An antibody Fv against Clostridium botulinum phosphoribosyl-AMP cyclohydrolase

An arginine in a loop of the target, met by both antibody chains, is the most distinctive residue of this site. The target is phosphoribosyl-AMP cyclohydrolase from Clostridium botulinum, an enzyme of histidine biosynthesis. Every structure and change in binding described here is predicted, not measured.

Target sequence: MNLQEILKEIDFKKGEGLIPTIIQDFYSGEVLMLAYMNKESLEKTIETNTTWFWSRSREELWNKGATSGNLQYVKSIHIDCDGDTLLIKVEQVGPACHTGHRSCFYTTLI

Starting design: VH: EVTLKESGPALVKPTQTLTLTCTFSGFSLNDFNESVGWIRQPPGKALEWLANINVQSKARYNPSLKNRLTISKDTSKNQVVLTMTNMDPVDTATYYCARETNFAYDVWGQGTMVTVSS VL: DIQMTQSPSSLSASVGDRVTITCLASEDIDDKLAWYQQKPGKAPKLLIYAASNLYSGVPSRFSGSGSGTDYTLTISSLQPEDFATYYCQQYYRWPLTFGGGTKVEIK

Predicted structure:
């Protein structure tokens, strides 16, 4: 499936150009983090095989792990049934969270 | 190895326009992960952020100096240029360029001292 | 604009002392905070990014902590080469802003 065919499956309109993206460890199945993508960050993710996101506060792209070396290598990309949420399975180098935890979901409420 | 170096005049007269060039190596402003910023420091004073330009040529400016600053890049020469109009003695400072990746300024030039005096 | 307030503005300490420097942001900056070290006549050097992550090549006696609006740089055992001025900087929103600096001097 080429890039243009992939983009047709994605509803960017509902999120005003942004799509929430769930990052899951390809090998363990652990959910690592959630962040946002726009078209450009998804294109960059596919092109580089590493995850790129859109920073809402800075209004610019960022490459997860570029400074720390804790990159996320893409293994597969999935769209949900409504086309408004991505699931990307990755090979995660080191911790996904800047806190040093493997997953950003390290706090248990119940 | 990533390096940046500032160049430009050491002495500028009041009201003149300052032009500073940052020449860098070891990275390119063709990658979406990097940007170059300018920071100044008056003698004995704190650091003050001036401007930033990213790979998409999006410029950001300190709003207190916005009407005086212009930042541009030449990716073929690995250069970023800052101009600052209407220089005044209070603008006397060391001017640094620095690389930003993942939003932190991780590599800095050595700085260039600019004195504004008649 | 996000204002960054550093304290103290200066401090005196001896080699081997534990040193703590604080940085207060005027609003939540989501751990988007860096710490820099600057020696006289030299450019700043990045020590800590994302509030707590040690930059490559920085000695482990440096650490960062905090969240929200309140952040701390700690030097666990001060060395002679650590006498310098330290700056915090938020990179959560434009414009980027620095703290006023903390000068660490020999007692």
């Amino acid at each position: 499936m080429n890039l243009q065919e992939i983009l047709k499956e994605i509803d960017f309109k509902k999120g005003e150009g942004l799509i929430p993206t769930i990052i899951q460890d390809f090998y363990s199945g652990e959910v690592l983090m959630l962040a946002y993508m726009n078209k450009e960050s998804l294109e960059k993710t596919i092109e580089t095989n590493t995850t790129w996101f859109w920073s809402r506060s800075r209004e610019e792209l960022w490459n997860k792990g570029a400074t720390s070396g804790n990159l996320q290598y893409v293994k597969s990309i999935h769209i949900d049934c409504d086309g408004d949420t991505l699931l990307i399975k990755v090979e995660q180098v080191g911790p996904a969270c800047h806190t040093g935890h493997r997953s950003c979901f390290y706090t248990t409420l119940i | 190895e990533v390096t940046l170096k500032e160049s430009g005049p050491a002495l500028v007269k009041p009201t003149q326009t300052l032009t500073l060039t940052c020449t860098f190596s070891g990275f390119s402003l063709n990658d979406f992960n990097e940007s170059v910023g300018w920071i100044r420091q008056p003698p004995g004073k704190a650091l003050e952020w001036l401007a930033n330009i990213n790979v998409q040529s999006k410029a950001r400016y300190n709003p207190s100096l916005k009407n005086r600053l212009t930042i541009s890049k030449d990716t073929s020469k690995n250069q970023v240029v800052l101009t600052m109009t209407n220089m005044d003695p209070v603008d006397t400072a060391t001017y640094y360029c620095a690389r930003e990746t993942n939003f932190a300024y991780d590599v800095w030039g050595q700085g260039t001292m600019v004195t504004v005096s008649s | 604009d996000i204002q960054m307030t550093q304290s103290p503005s200066s401090l005196s300490a001896s080699v081997g002392d534990r040193v703590t420097i604080t940085c207060l942001a005027s609003e939540d900056i989501d751990d988007k905070l860096a710490w820099y070290q600057q020696k006289p006549g030299k450019a700043p050097k990045l020590l800590i990014y994302a509030a707590s992550n040690l930059y490559s090549g920085v000695p482990s006696r440096f650490s960062g902590s905090g969240s929200g609006t309140d952040y701390t740089l700690t030097i666990s055992s001060l060395q002679p080469e650590d006498f310098a001025t330290y700056y915090c900087q938020q990179y959560y929103r434009w414009p980027l802003t620095f703290g006023g600096g903390t000068k660490v001097e020999i007692k």

Numbering is sequential along each chain. Antibody residues carry VH or VL, and residues without a prefix belong to the target.

The arginine is R58. In the starting model it forms a salt bridge with VH E100, lies against VH F103 and VL W94, and hydrogen bonds to the VL Y91 backbone. Nearby, VH R60 pairs with E59 and VL Y92 meets S57. Elsewhere, VH N33 rests on the strand residue N63, VH N102 on the loop residue T67, and VL D31 and VL A50 on H98 in another loop. Each variant is made from the best design so far and compared with it.

The first variant is VH N33F + VL N53D. VH N33, in CDR-H1, lies against N63, while VL N53, in CDR-L2, only grazes H98. The pair is strongly disfavored by the calculation. No reliable bound structure emerges, so neither the added bulk nor the added charge can be singled out.

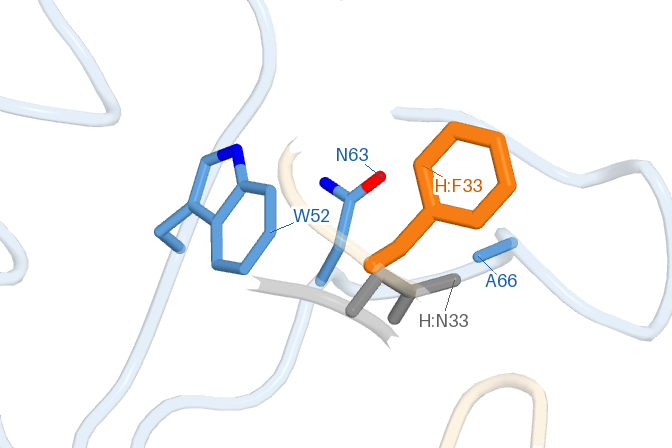
VH N33F is shown with W52, N63 and A66, with the old side chain in gray, the new one in orange and target residues in blue. Dashes in these pictures mark polar contacts in a single prediction; a bond that most other predictions lack is treated as absent in the text.

VH N102E changes a CDR-H3 asparagine that touches T67 and hydrogen bonds to it. This variant is predicted to bind far better and is carried forward. The glutamate lies along G65 and T67 and hydrogen bonds to the backbone of A66 and T67. Its extra reach probably helps it fit this loop, and a carboxylate is a natural partner for backbone NH groups.

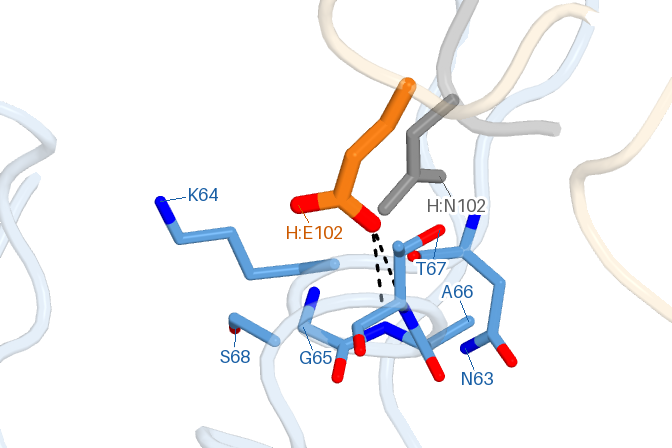
VH N102E is shown beside the target stretch from N63 to S68.

VL W94L replaces the CDR-L3 tryptophan that rests against R58 and hydrogen bonds to its backbone. It comes out far behind in the prediction. Leucine still touches R58, but the hydrogen bond is gone. Hydrophobic contact alone seems a poor substitute for an indole, which offers both an NH donor and a broad face suited to arginine.

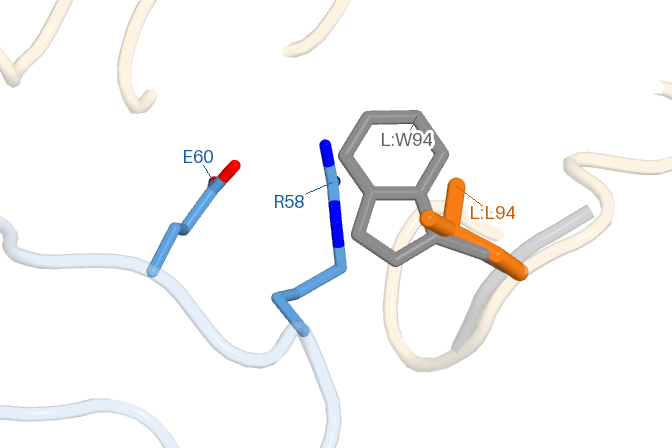
VL W94L is shown with R58 and E60.

VH E100W + VL R93T alters the CDR-H3 salt bridge partner of R58 and a CDR-L3 arginine that leans on S57. The combination is predicted to be very damaging, and the Fv cannot be placed with confidence. Losing the charge pair is a plausible cause, though this variant does not separate the substitutions.

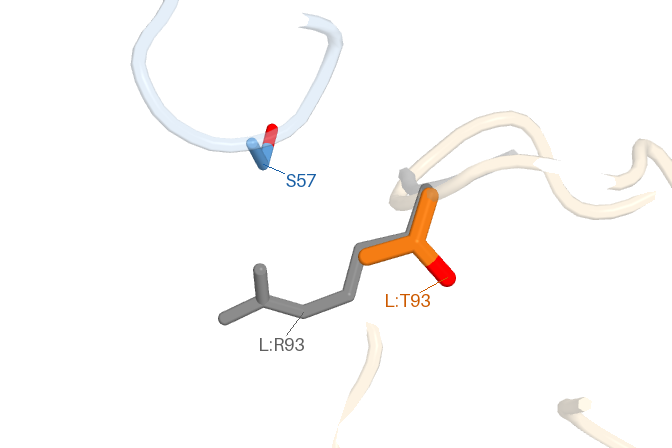
VL R93T is shown next to S57.

In CDR-H2, VH R60Y replaces an arginine that forms a salt bridge with E59 and hydrogen bonds to the backbone of R58 and E59. The substitution is predicted to be tolerated, with no clear gain, and is not kept. Tyrosine bonds to the E59 backbone and to E60. VH N54 also gains a hydrogen bond to E60 and VH K58 to the E59 backbone, while VH E102 loses its bond to the T67 backbone. The gains and losses appear to balance.

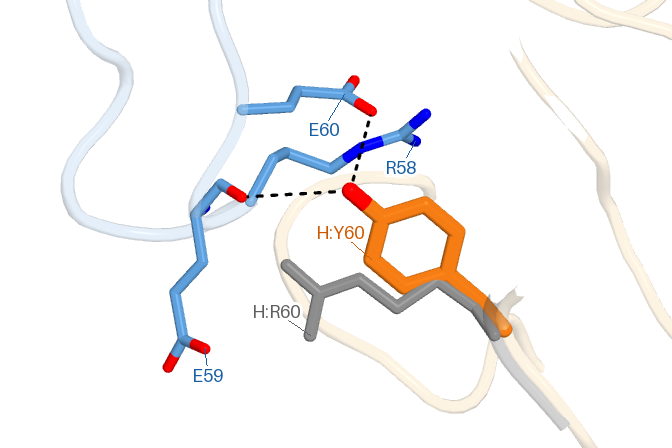
VH R60Y is shown with R58, E59 and E60.

VH T101Y puts an aromatic ring in place of a CDR-H3 threonine that sits against T67. The calculation strongly disfavors it. Yet the tyrosine touches A66 and T67, hydrogen bonds to the A66 backbone, and bonds to T67 through its own backbone. These contacts do not explain the loss, although fitting so large a residue may strain the loop.

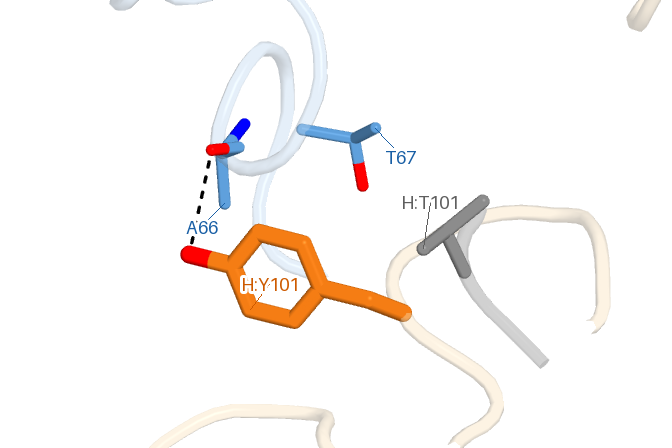
VH T101Y is shown beside A66 and T67.

VL N53Y changes an asparagine that, in the best design so far, hydrogen bonds to the H98 backbone. The variant is predicted to bind worse. Tyrosine lies against H98 and T99 and bonds to the T99 backbone instead. The short amide may simply match this loop better than the ring does.

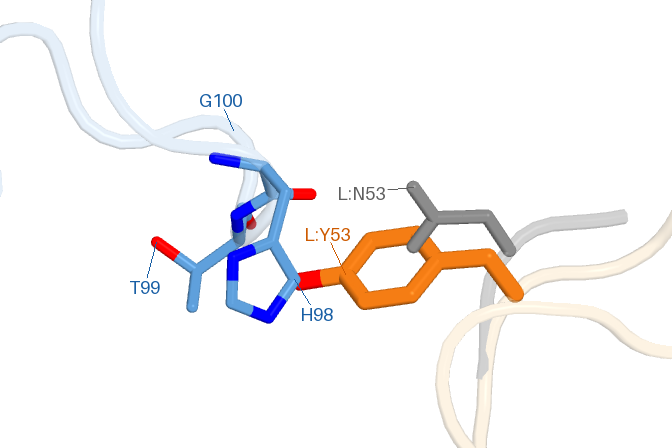
VL N53Y is shown with H98, T99 and G100.

VH E102H + VL D31N replaces the glutamate lying along G65 to T67 and a CDR-L1 aspartate that now only brushes H98. This pair comes out far behind in the prediction. The histidine leaves the loop to contact W62 and hydrogen bond to E60, while VL N31 remains marginal. The lost loop contacts are the likelier cause, though both substitutions also remove a negative charge.

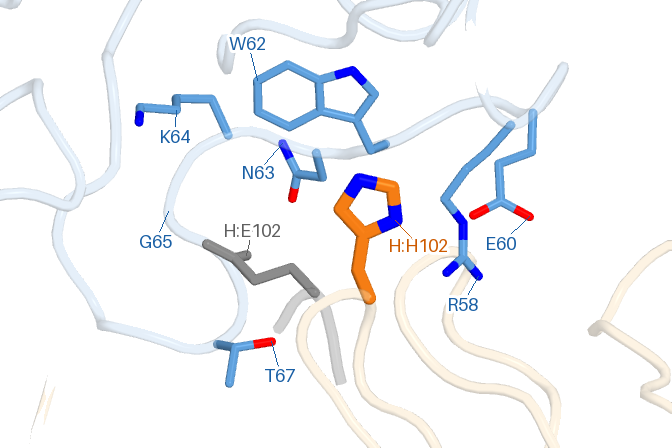
VH E102H is shown among R58, E60, W62, G65 and T67.

VH F103Y adds a hydroxyl to a CDR-H3 ring that has shifted from its starting contacts and now rests on S68. Predicted binding is essentially unchanged, and phenylalanine stays. Tyrosine touches both T67 and S68 but makes no new hydrogen bond, so the hydroxyl seems to be accommodated without adding much.

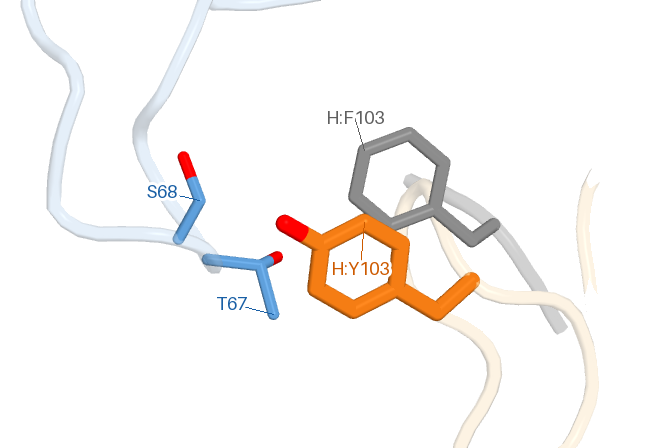
VH F103Y is shown with T67 and S68.

VH N54L + VL L96W changes residues with only glancing contacts, the CDR-H2 asparagine with E60 and the CDR-L3 leucine with R58. The variant is predicted to bind far worse and yields no dependable model of the complex. Crowding near R58 or a hydrophobic group beside E60 could be responsible, but both are conjecture.

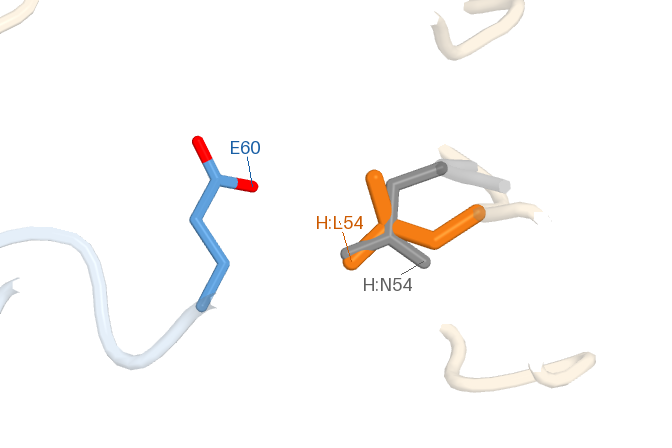
VH N54L is shown next to E60.

VH R60G + VL Y91P removes the arginine that holds R58 and E59 and changes a CDR-L3 tyrosine whose backbone bonds to R58. It is heavily disfavored by the calculation. Proline preserves that backbone bond, but glycine makes no lasting contact. VH K58 takes over the salt bridge and backbone bond to E59, VH N33 reaches W52, and VH T101 loses T67. The lysine may be an inadequate stand-in, or glycine and proline may disturb their loops.

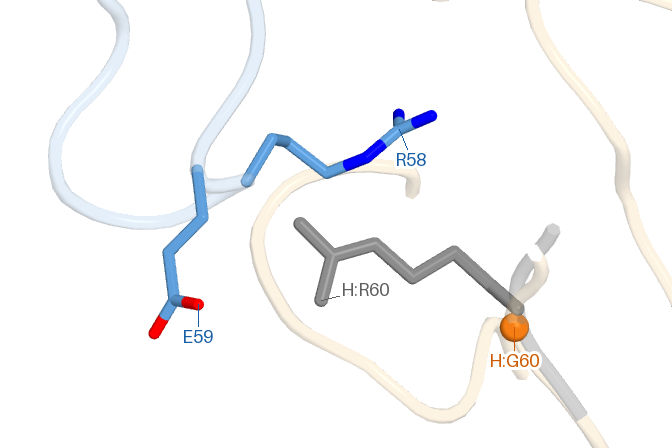
VH R60G is shown with R58 and E59.

In VH F32L + VL R93S, the outgoing CDR-H1 phenylalanine skims W52 and the arginine rests on S57. The prediction puts this variant about level, and neither substitution is kept. Leucine has no consistent contact, and serine only grazes S57 and R58, which suggests that neither original side chain contributes much in this design.

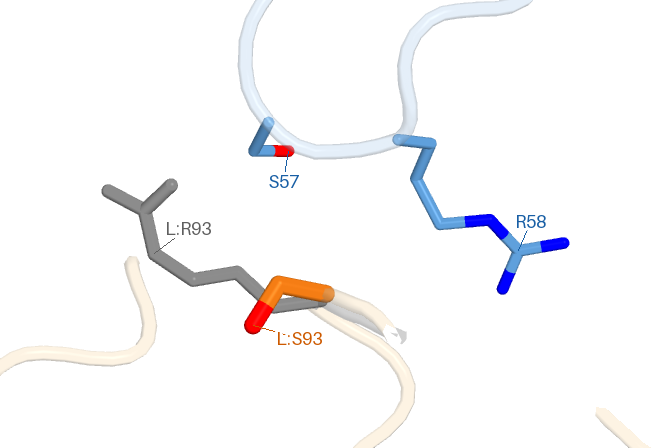
VL R93S is shown beside S57 and R58.

VH V55F + VH A59E changes CDR-H2 residues that have no regular contact with the target. The pair comes out ahead in the prediction and becomes part of the best design so far. VH F55 settles against the strand residue W52, and VH F32 gains contact with T48 and N63, while VH E59 finds no steady partner. Aromatic packing on the tryptophan is an attractive explanation, but neither substitution is tested alone.

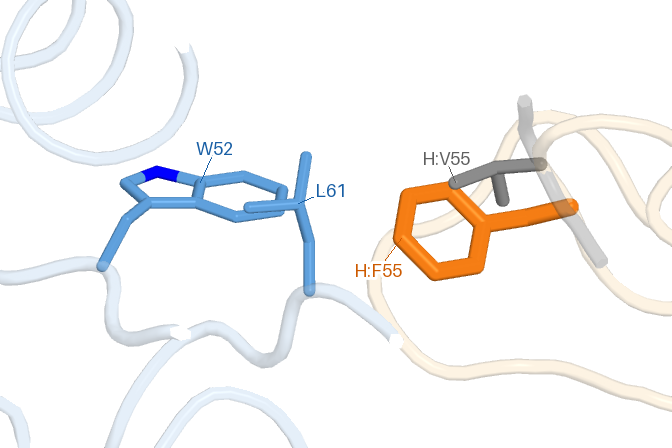
VH V55F is shown with W52 and L61.

VH E100W, now on its own, replaces the glutamate paired with R58. It is predicted to be severely damaging, again with no trustworthy bound structure. The substitution is therefore enough to cause a large loss without VL R93T. The missing salt bridge is a likely reason, although the bulk of tryptophan may also matter.

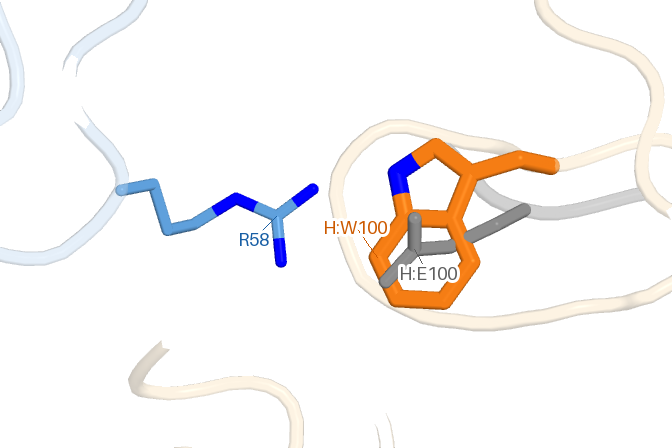
VH E100W is shown next to R58.

VH R60K + VL Y91F makes conservative changes to the arginine that bonds to the R58 and E59 backbone and the tyrosine whose own backbone bonds to R58. The variant is predicted to bind worse. Phenylalanine keeps its backbone bond, whereas lysine forms a salt bridge with E59 but lets go of the target backbone. CDR-H3 contacts also shift: VH F103 leaves T67 and S68 for R58, VH E102 gains a hydrogen bond to T67, and VH E100 comes close to the like-charged E60. Since tyrosine is tolerated in place of VH R60, bonding to the target backbone may matter more there than charge, though VL Y91F could share the blame.

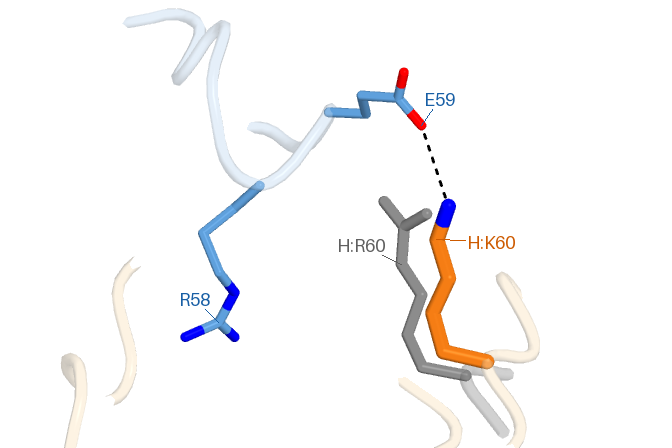
VH R60K is shown with R58 and E59.

VH F103Q + VL A50Q replaces the ring lying on T67 and S68 and a CDR-L2 alanine touching H98. Together they are predicted to be tolerated, with no real advantage, and are not carried forward. VH Q103 still meets T67 and VL Q50 still meets H98, so these contacts seem not to demand a particular side chain.

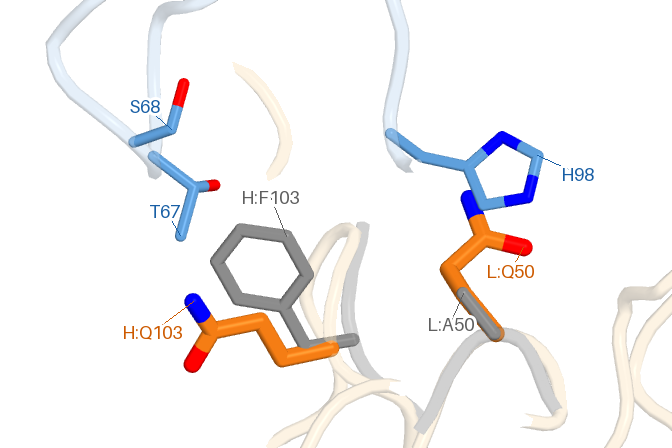
VH F103Q + VL A50Q is shown with T67, S68 and H98.

VH F32P + VH D106P changes the phenylalanine now touching T48, W52 and N63, and a CDR-H3 aspartate with no stable target contact. The calculation favors the pair, and both are kept. VH P32 retains W52 and N63, VH P106 remains without a partner, and VH F103 loses S68. The contacts do not account for the gain. Proline restricts the backbone, so one or both substitutions may help hold a loop in its bound shape.

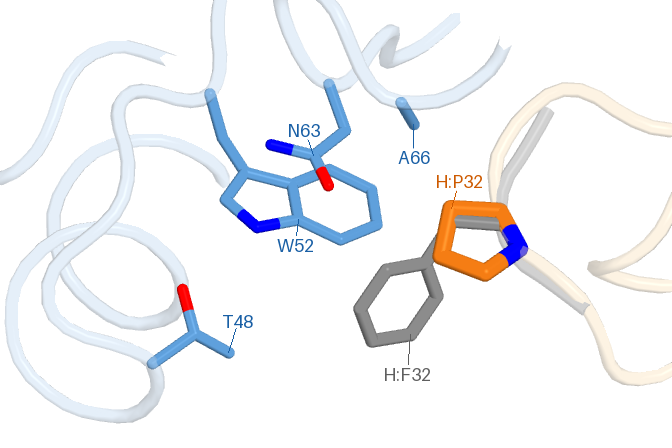
VH F32P is shown among T48, W52, N63 and A66.

VL R93H + VL W94G changes the arginine on S57 and the tryptophan that lies against R58 and bonds to its backbone. The result is far behind in the prediction. Histidine keeps S57 and adds a bond to its backbone, but glycine loses hold of the target. VH N54 and VH K58 gain hydrogen bonds to E60 and the E59 backbone, respectively, while VH R60 comes close to the like-charged R58. Taken with VL W94L, this points to the missing indole as the probable cause.

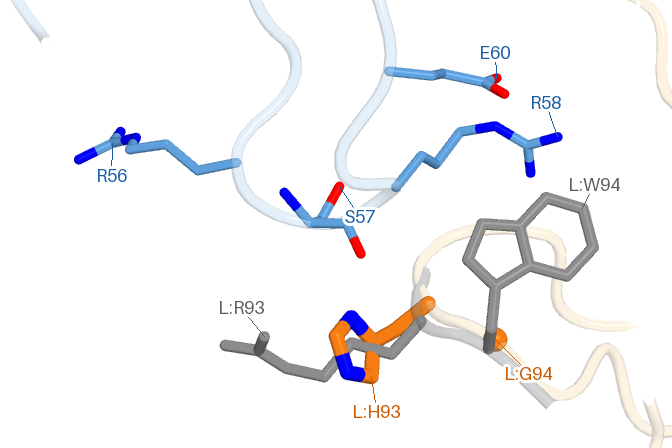
VL R93H + VL W94G is shown with R56, S57, R58 and E60.

The best design overall carries VH F32P + VH V55F + VH A59E + VH N102E + VH D106P, with VL unchanged. It is predicted to bind far better than the start, and its interface is modelled with confidence.

Final design: VH: EVTLKESGPALVKPTQTLTLTCTFSGFSLNDPNESVGWIRQPPGKALEWLANINFQSKERYNPSLKNRLTISKDTSKNQVVLTMTNMDPVDTATYYCARETEFAYPVWGQGTMVTVSS VL: DIQMTQSPSSLSASVGDRVTITCLASEDIDDKLAWYQQKPGKAPKLLIYAASNLYSGVPSRFSGSGSGTDYTLTISSLQPEDFATYYCQQYYRWPLTFGGGTKVEIK

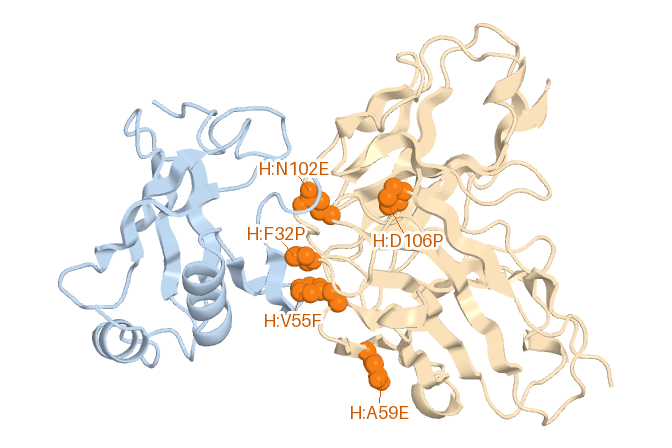
The whole final complex is shown with the target in pale blue, the Fv in pale orange and the side chains that differ from the start as orange spheres.

The predictions favor a binder that keeps R58 engaged by an acid at VH 100, a tryptophan at VL 94 and the backbone of VL 91, with VL Y92 alongside on S57. At VH 60 they favor a side chain that hydrogen bonds to the neighboring target backbone, as arginine or tyrosine does. At the T67 loop they prefer a compact threonine at VH 101 and glutamate at VH 102. That glutamate brings the largest predicted gain, although in the final model it keeps only its packing against T67, so its hydrogen bonds may not be the whole story.

Around this core, the predictions favor asparagine at VL 53 for the H98 backbone, phenylalanine at VH 55 against W52, and prolines at VH 32 and VH 106, with the caveat that these VH substitutions are each judged only as part of a pair. VH 103, VL 50 and VL 93 appear more permissive. The changes to avoid are those that take the acid or the indole away from R58, or put a large ring at VH 101 or VL 53, where extra contact with the target comes with worse predicted binding.